Biochemist: This site on the DUF302 domain-containing protein from Lactobacillaceae mixes greasy side chains with charged lysines and bare glycine backbone. How does a nanobody cover such a surface without paying too much to strip away its water?

The target sequence is MEHVIVNSNIDTVEKKVVDFIHGKGFKVFDNIDQKAEASNVGLEIPETRLIIFGNPKVGTLLMQENDDITFELPIKVLLIAKDEQTELIYRNPYDFPGNDQLKDRGKKIIEKMHHMYQEMIEAAK

The starting nanobody is QLQLVESGGGLVQAGGSMRLSCAASRNSINYPMGWHRQAPGKQRELVAKIAYDYKYYADSVKGRFTISRDNTKNTVYLQMNSLKVEDTAVYYCAAMNEFLEESYWGQGTQVTVSS

Here is the predicted structure of the unmutated complex.
Amino acid sequence: MEHVIVNSNIDTVEKKVVDFIHGKGFKVFDNIDQKAEASNVGLEIPETRLIIFGNPKVGTLLMQENDDITFELPIKVLLIAKDEQTELIYRNPYDFPGNDQLKDRGKKIIEKMHHMYQEMIEAAK
Amino acid sequence: QLQLVESGGGLVQAGGSMRLSCAASRNSINYPMGWHRQAPGKQRELVAKIAYDYKYYADSVKGRFTISRDNTKNTVYLQMNSLKVEDTAVYYCAAMNEFLEESYWGQGTQVTVSS
């Protein structure tokens, strides 16, 4: 798991991350507010948001090549508030189970997903 | 494989309106679709983009331009209101998926805004 701290509050980082995802032509499938879920059962955590996103065509092409990668899709990023900062957590696409089973197209998609996460971190700063 | 044909360009007075259309040769819902423009002596720039529920506009056109998509006609529109002389350019429709290294462009349509 990759962990990165950015020097902005979680609301600012979330907006930047969602705008970045949309700008890449990916859709946000869900944005889960884990603090709200915890509060509903009388428990407390920091602001914690799980953003689930992808492109159906890109994802399907990977799913056609390997079943273990299908479990990693859609891809995600986790945001956790750390005082006035935000931690971003994601799985490095090169660490997905089944990568060694991919053909050339699937390997290229994994490389581009890895670069996209690097650009997302920069956009969030 | 995907063909894009722009239409609707022409001459318009400043303050006027114009709608551009981009017809795709087949279903294009899985492609981010965009309008780019290239003014004389300038580099081509992204003006508006639509991908699923997401719309993007360049700051220079926010509030004046609206992008929309009609999936039943495989057509993307750019409604341009409150046109300025600075909006004069060739407008290109594009469909892109960088993860698949796919890029399709139309031939362009001229928009000329006269004072």
């Amino acid at each position: 798991m990759e962990h990165v701290i950015v020097n902005s509050n979680i609301d600012t980082v979330e907006k930047k991350v969602v705008d970045f995802i949309h700008g890449k032509g990916f859709k946000v499938f869900d944005n889960i507010d884990q603090k709200a879920e915890a509060s509903n059962v009388g428990l407390e955590i920091p602001e914690t948001r799980l953003i689930i996103f992808g492109n159906p065509k890109v994802g399907t092409l990977l799913m056609q090549e390997n079943d273990d990668i299908t479990f990693e899709l859609p891809i995600k990023v986790l945001l956790i508030a750390k005082d006035e900062q935000t931690e971003l957590i994601y799985r490095n696409p090169y660490d997905f189970p089944g990568n060694d089973q991919l053909k050339d197209r699937g390997k290229k998609i994994i490389e581009k997903m890895h670069h996209m996460y690097q650009e997302m971190i920069e956009a969030a700063k | 494989q995907l063909q894009l044909v722009e239409s609707g360009g022409g001459l318009v007075q400043a303050g006027g309106s114009m709608r551009l259309s981009c017809a795709a040769s087949r279903n294009s819902i899985n492609y981010p679709m965009g309008w780019h423009r290239q003014a004389p002596g300038k580099q081509r720039e992204l003006v508006a983009k639509i991908a699923y529920d997401y719309k993007y506009y360049a700051d220079s056109v926010k509030g004046r331009f609206t992008i929309s998509r009609d999936n039943t006609k495989n057509t993307v529109y750019l409604q341009m209101n409150s046109l300025k002389v600075e909006d004069t350019a060739v407008y290109y429709c594009a469909a892109m998926n960088e993860f698949l290294e796919e890029s399709y462009w139309g031939q362009g349509t001229q928009v000329t805004v006269s004072s």

Structural biologist: We can compare each variant with the running best. All structures and binding outcomes here are computed predictions, not measurements.

Biochemist: Take N97L in the binder's CDR3. N97 only grazes target N55 and V58. What happens?

Structural biologist: It is predicted to bind better and becomes the running best. Leucine also brushes target K24 and G25, while binder F99 gains target I109. A nonpolar side chain may be cheaper to bury here.

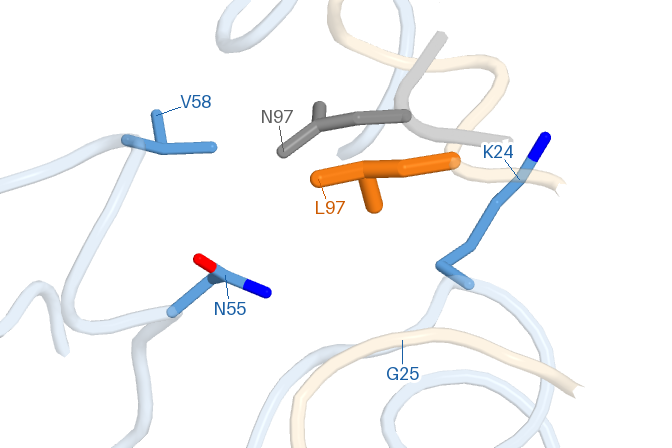
N97L near target K24, G25, N55 and V58, with the old side chain gray, the new orange and target residues blue. The close-ups each come from a single predicted structure, whose polar contacts are dashed; the description keeps to bonds found in a majority of the models.

Biochemist: And N30G+F99M? In CDR1, N30 touches target P56 and makes a backbone hydrogen bond to N55. F99 lies against target F26, V58, I109, K112, M113 and M116.

Structural biologist: The pair is expected to enhance affinity, and both carry forward. G30 keeps the hydrogen bond without touching P56, and M99 keeps all but I109 and M116. Flexible methionine may fit more comfortably, but either substitution could be responsible.

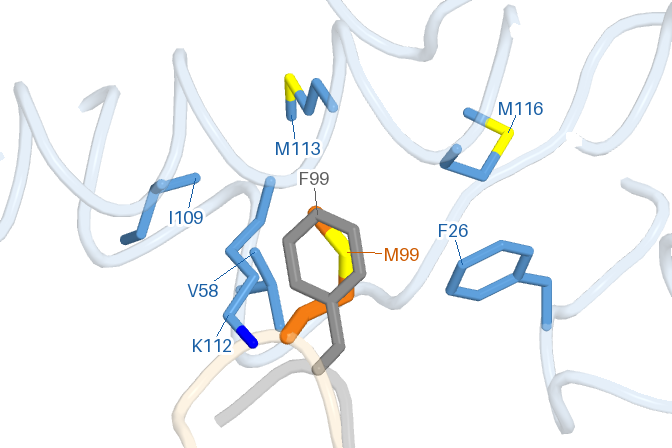
F99M among target F26, V58, K112 and M113.

Biochemist: What about K49S+Y52Q in CDR2? K49 hydrogen-bonds to the backbone of target G23, and Y52 rests on target F26, K27 and P56.

Structural biologist: That scores far below the running best. S49 has no lasting contact, and Q52 retains only K27. Losing the bond, the ring's broad surface or both probably explains it.

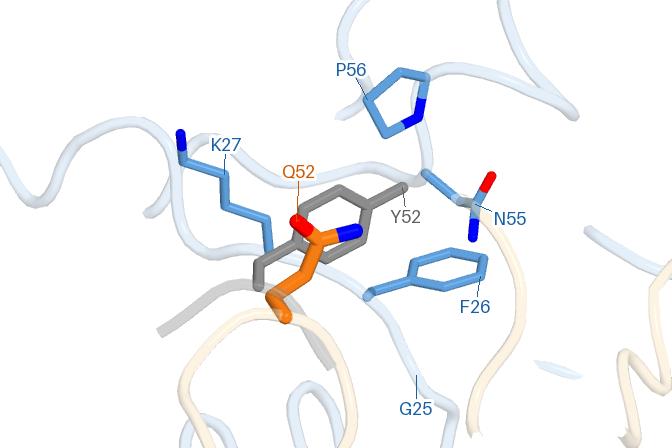
Y52Q beside target F26, K27 and P56.

Biochemist: Y54, also in CDR2, leans on target H22. What does Y54F do?

Structural biologist: Predicted binding is about unchanged, so tyrosine stays. Phenylalanine still meets H22, suggesting that the hydroxyl adds little.

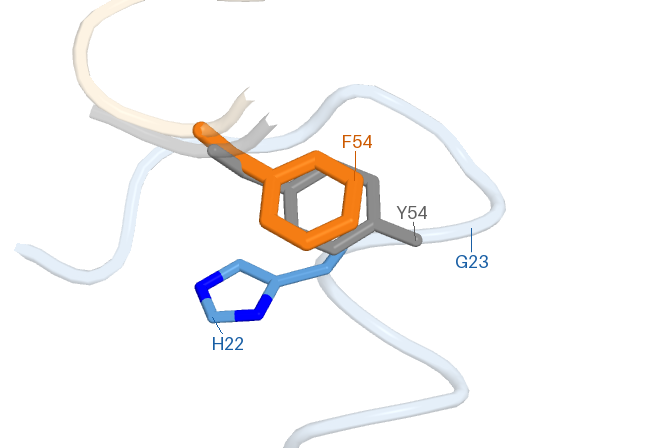
Y54F beside target H22 and G23.

Biochemist: How about G30Y+M99W? G30 has its backbone bond to target N55, and M99 sits among target F26, V58, K112 and M113.

Structural biologist: This variant is predicted to bind worse and is dropped. Y30 adds target P56, while W99 adds target M116 and a hydrogen bond to the K24 backbone. The extra contacts don't explain the decline, though either bulky ring might introduce strain.

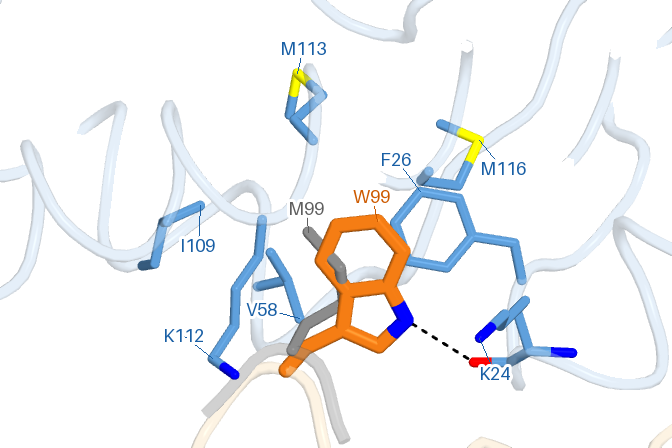
M99W among target K24, F26, V58 and M116.

Biochemist: P32 in CDR1 touches target G25. How does P32I fare?

Structural biologist: It scores above the running best and replaces it. Isoleucine reaches target K24 as well as G25, although binder K49 loses its hydrogen bond. Glycine leaves the target backbone accessible, and a branched hydrocarbon plausibly covers it better.

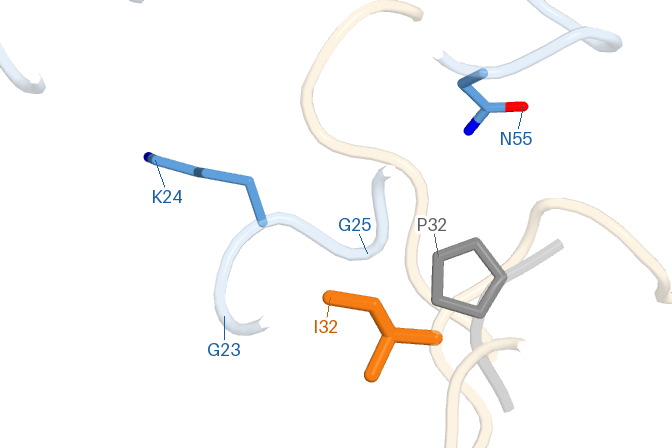
P32I beside target K24 and G25.

Biochemist: And I29L+Y54L? I29 in CDR1 skims target K57, and Y54 contacts target H22.

Structural biologist: Together they are expected to reduce affinity sharply, so neither is kept. Both leucines retain those partners, while binder I32 loses target K24. Such small contact changes don't account for so large a drop.

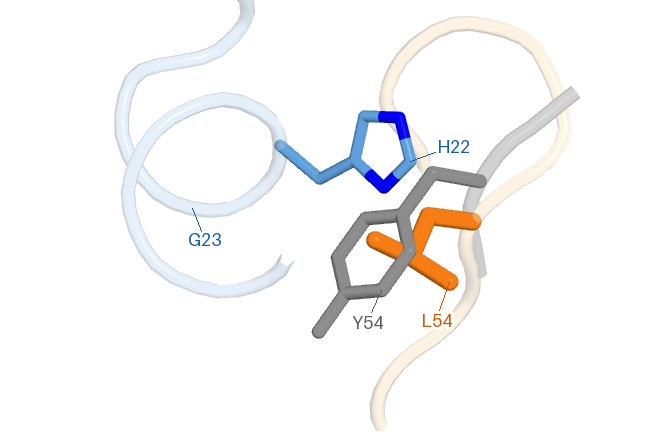
Y54L beside target H22 and G23.

Biochemist: What of Y31D+M99Q? Y31 in CDR1 lies along target K57, and M99 occupies the patch around target F26 and M113.

Structural biologist: It is predicted to bind far worse and is set aside. D31 forms a salt bridge with K57. Q99 hydrogen-bonds to target N55 and the K24 backbone, but loses K112 and M113. The new polar bonds may not repay the cost of shedding water, though neither substitution is tested alone.

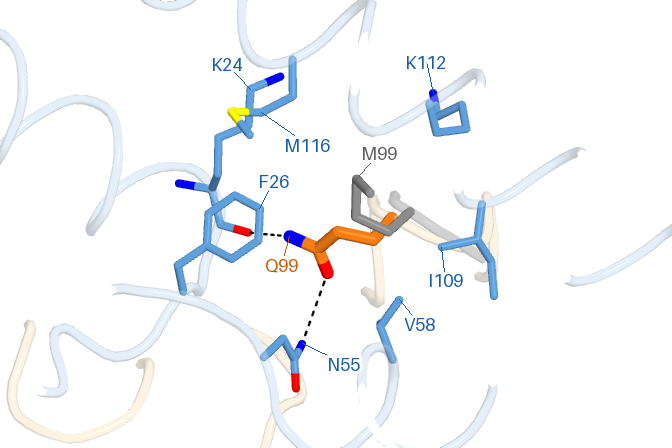
M99Q among target K24, F26, N55 and V58.

Biochemist: Consider G30L+L100M. G30 bonds to target N55, and L100 in CDR3 nestles against target V58, L61 and I109.

Structural biologist: The variant scores far below the running best, which stands. Those contacts survive, with L30 adding target P56 and M100 adding target R105, but binder Y31, A51 and L97 each lose a contact. Either new side chain might nudge the loops out of position.

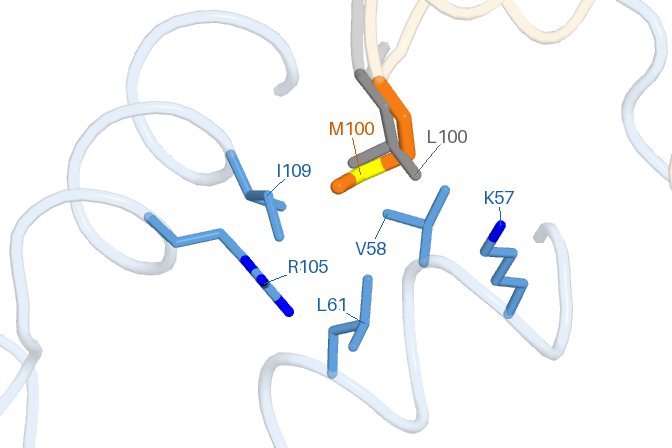
L100M among target V58, L61, R105 and I109.

Biochemist: And Y56D+E101D? Binder Y56 in CDR2 has no stable partner on the target, while E101 in CDR3 lies against target K112 and forms a salt bridge with it.

Structural biologist: These are expected to enhance affinity, and both join the running best. D56 remains out of contact, D101 keeps the bridge, and binder E98 gains a backbone hydrogen bond to K112. The shorter acid may draw the loop closer, or D56's charge may suit this lysine-rich site from a distance.

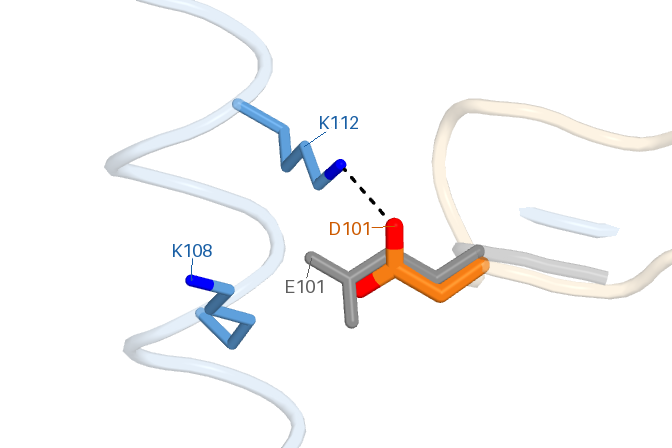
E101D beside target K108 and K112.

Biochemist: What happens with Y52F+L97P? Y52 now contacts target F26 and K27, and L97 has settled against target K57 and V58.

Structural biologist: The pair is predicted to bind much worse and is discarded. F52 keeps its partners and adds target P56, but P97 loses steady contact, and binder E98 loses its backbone bond. Proline distorting CDR3 is a likely cause, though it isn't isolated.

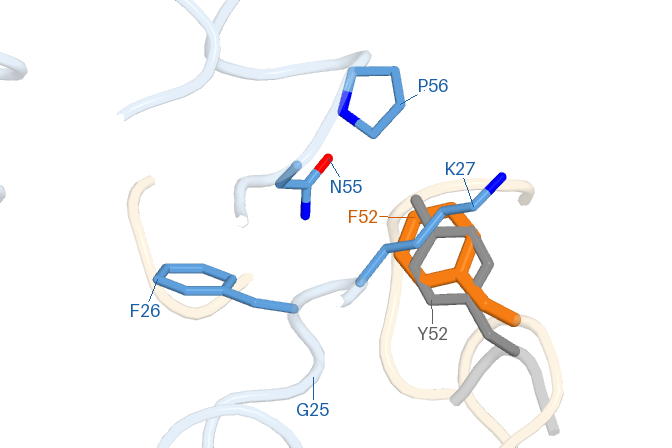
Y52F beside target F26, K27 and P56.

Biochemist: How about N27D+L100T? Binder N27 in CDR1 just reaches target K57, and L100 meets target V58, L61 and I109.

Structural biologist: They score far below the running best and are not retained. D27 gains a salt bridge to K57, but T100 loses I109 and only grazes target V58, L61 and K112. Threonine is probably too small and polar to replace leucine, although the two effects can't be separated.

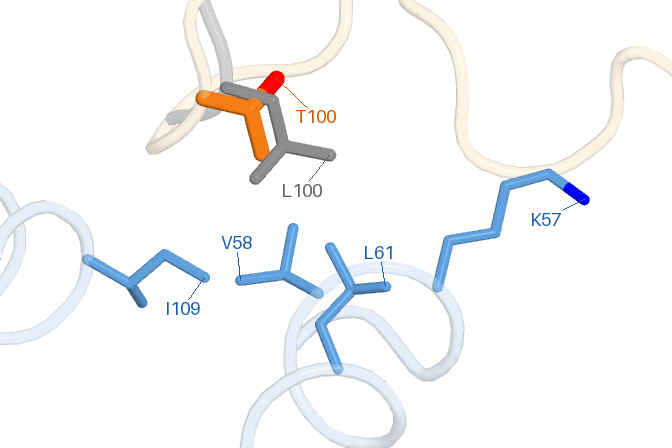
L100T among target V58, L61 and I109.

Biochemist: And Y52W+Y54T? Y52 rests on target F26 and K27, and Y54 on target H22.

Structural biologist: The variant scores about level with the running best, so both tyrosines remain. W52 adds target N55, P56 and a hydrogen bond to the G25 backbone, while T54 still touches H22. Both may be tolerated, or a gain at one position may cancel a loss at the other.

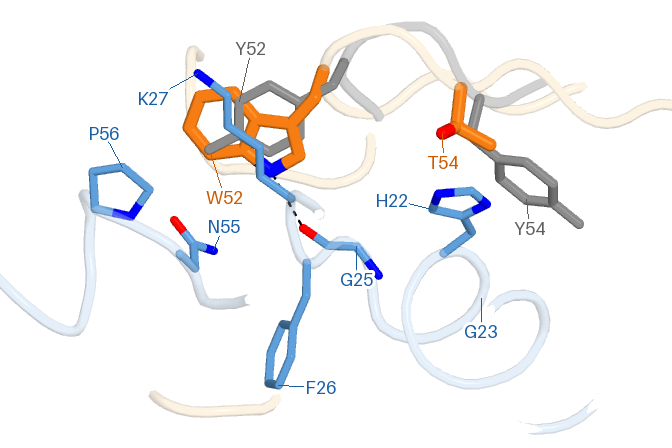
Y52W+Y54T near target H22, G25, F26, K27, N55 and P56.

Biochemist: D101 has its salt bridge to target K112. What does D101P do?

Structural biologist: It is expected to reduce affinity greatly, so aspartate stays. Proline makes no lasting contact, binder E98 loses its backbone bond, and binder L97 and L100 both leave target V58. This suggests a disturbed loop on top of the lost charge pair.

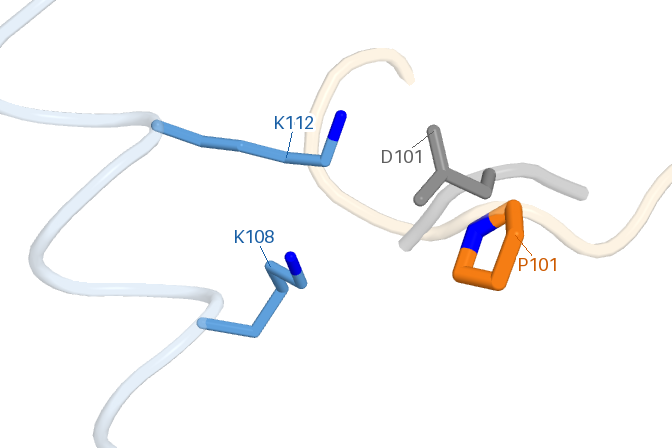
D101P beside target K108 and K112.

Biochemist: What about Y52K, replacing the ring that lies on target F26 and K27?

Structural biologist: That is predicted to bind far worse and is dropped. K52 finds no stable partner. Lysine lacks the flat aromatic face, and target K27 may repel its charge.

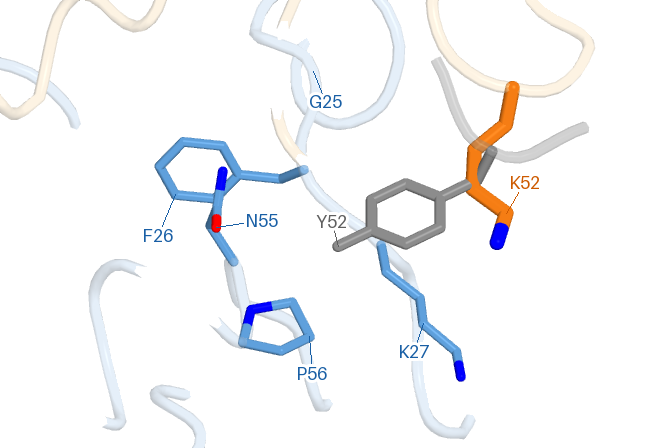
Y52K beside target F26 and K27.

Biochemist: And L100D, where leucine contacts target V58, L61 and I109?

Structural biologist: It scores far below the running best, so leucine stays. D100 trades those partners for contact and a salt bridge with target R105, and binder E98 loses its backbone bond. A charge pair apparently cannot make up for uncovering this hydrophobic patch.

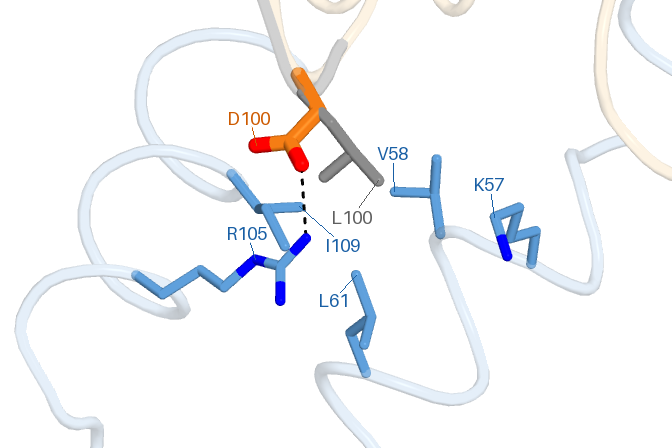
L100D among target V58, L61, R105 and I109.

Biochemist: Which design comes out best overall?

Structural biologist: The one carrying N30G+P32I+Y56D+N97L+F99M+E101D. It is predicted to bind far better than the start, and its interface is modelled with confidence.

Its sequence is QLQLVESGGGLVQAGGSMRLSCAASRNSIGYIMGWHRQAPGKQRELVAKIAYDYKDYADSVKGRFTISRDNTKNTVYLQMNSLKVEDTAVYYCAAMLEMLDESYWGQGTQVTVSS

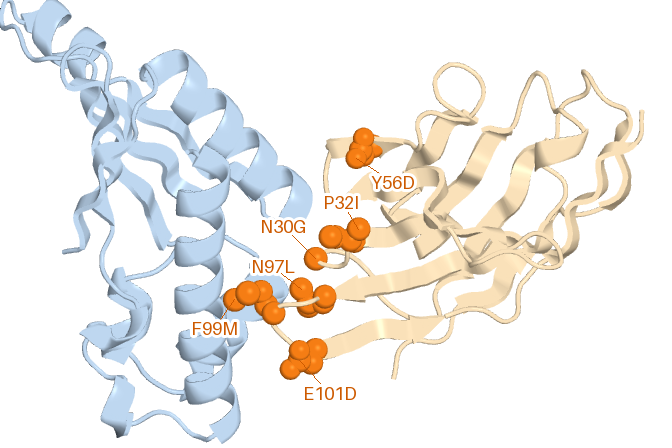
The whole final complex, with the target pale blue, the binder pale orange and side chains that differ from the start as orange spheres.

Biochemist: So what does this target want from a binder?

Structural biologist: The predictions favor a CDR3 with medium-sized nonpolar side chains: L97 against target K57 and V58, M99 against target F26, V58, K112 and M113, and L100 against target V58, L61 and I109. Acids sit alongside them, with E98 pairing with target K24 and D101 with target K112.

In the other binder loops, they favor isoleucine at 32 over target K24 and G25, and an aromatic ring at 52 over target F26 and K27. Glycine at 30, whose backbone bonds to target N55, and aspartate at 56 belong to improved variants, though neither is tested alone. Position 54 accepts tyrosine or phenylalanine against target H22.

They argue against lysine at 52, aspartate at 100 and proline at 101. Paired substitutions also cast doubt on proline at 97, bulk at 30, tryptophan or glutamine at 99, and methionine or threonine at 100. Above all, the predictions favor keeping the hydrophobic patch covered and placing salt bridges around it, since an added polar bond does not rescue the variants that give up that cover.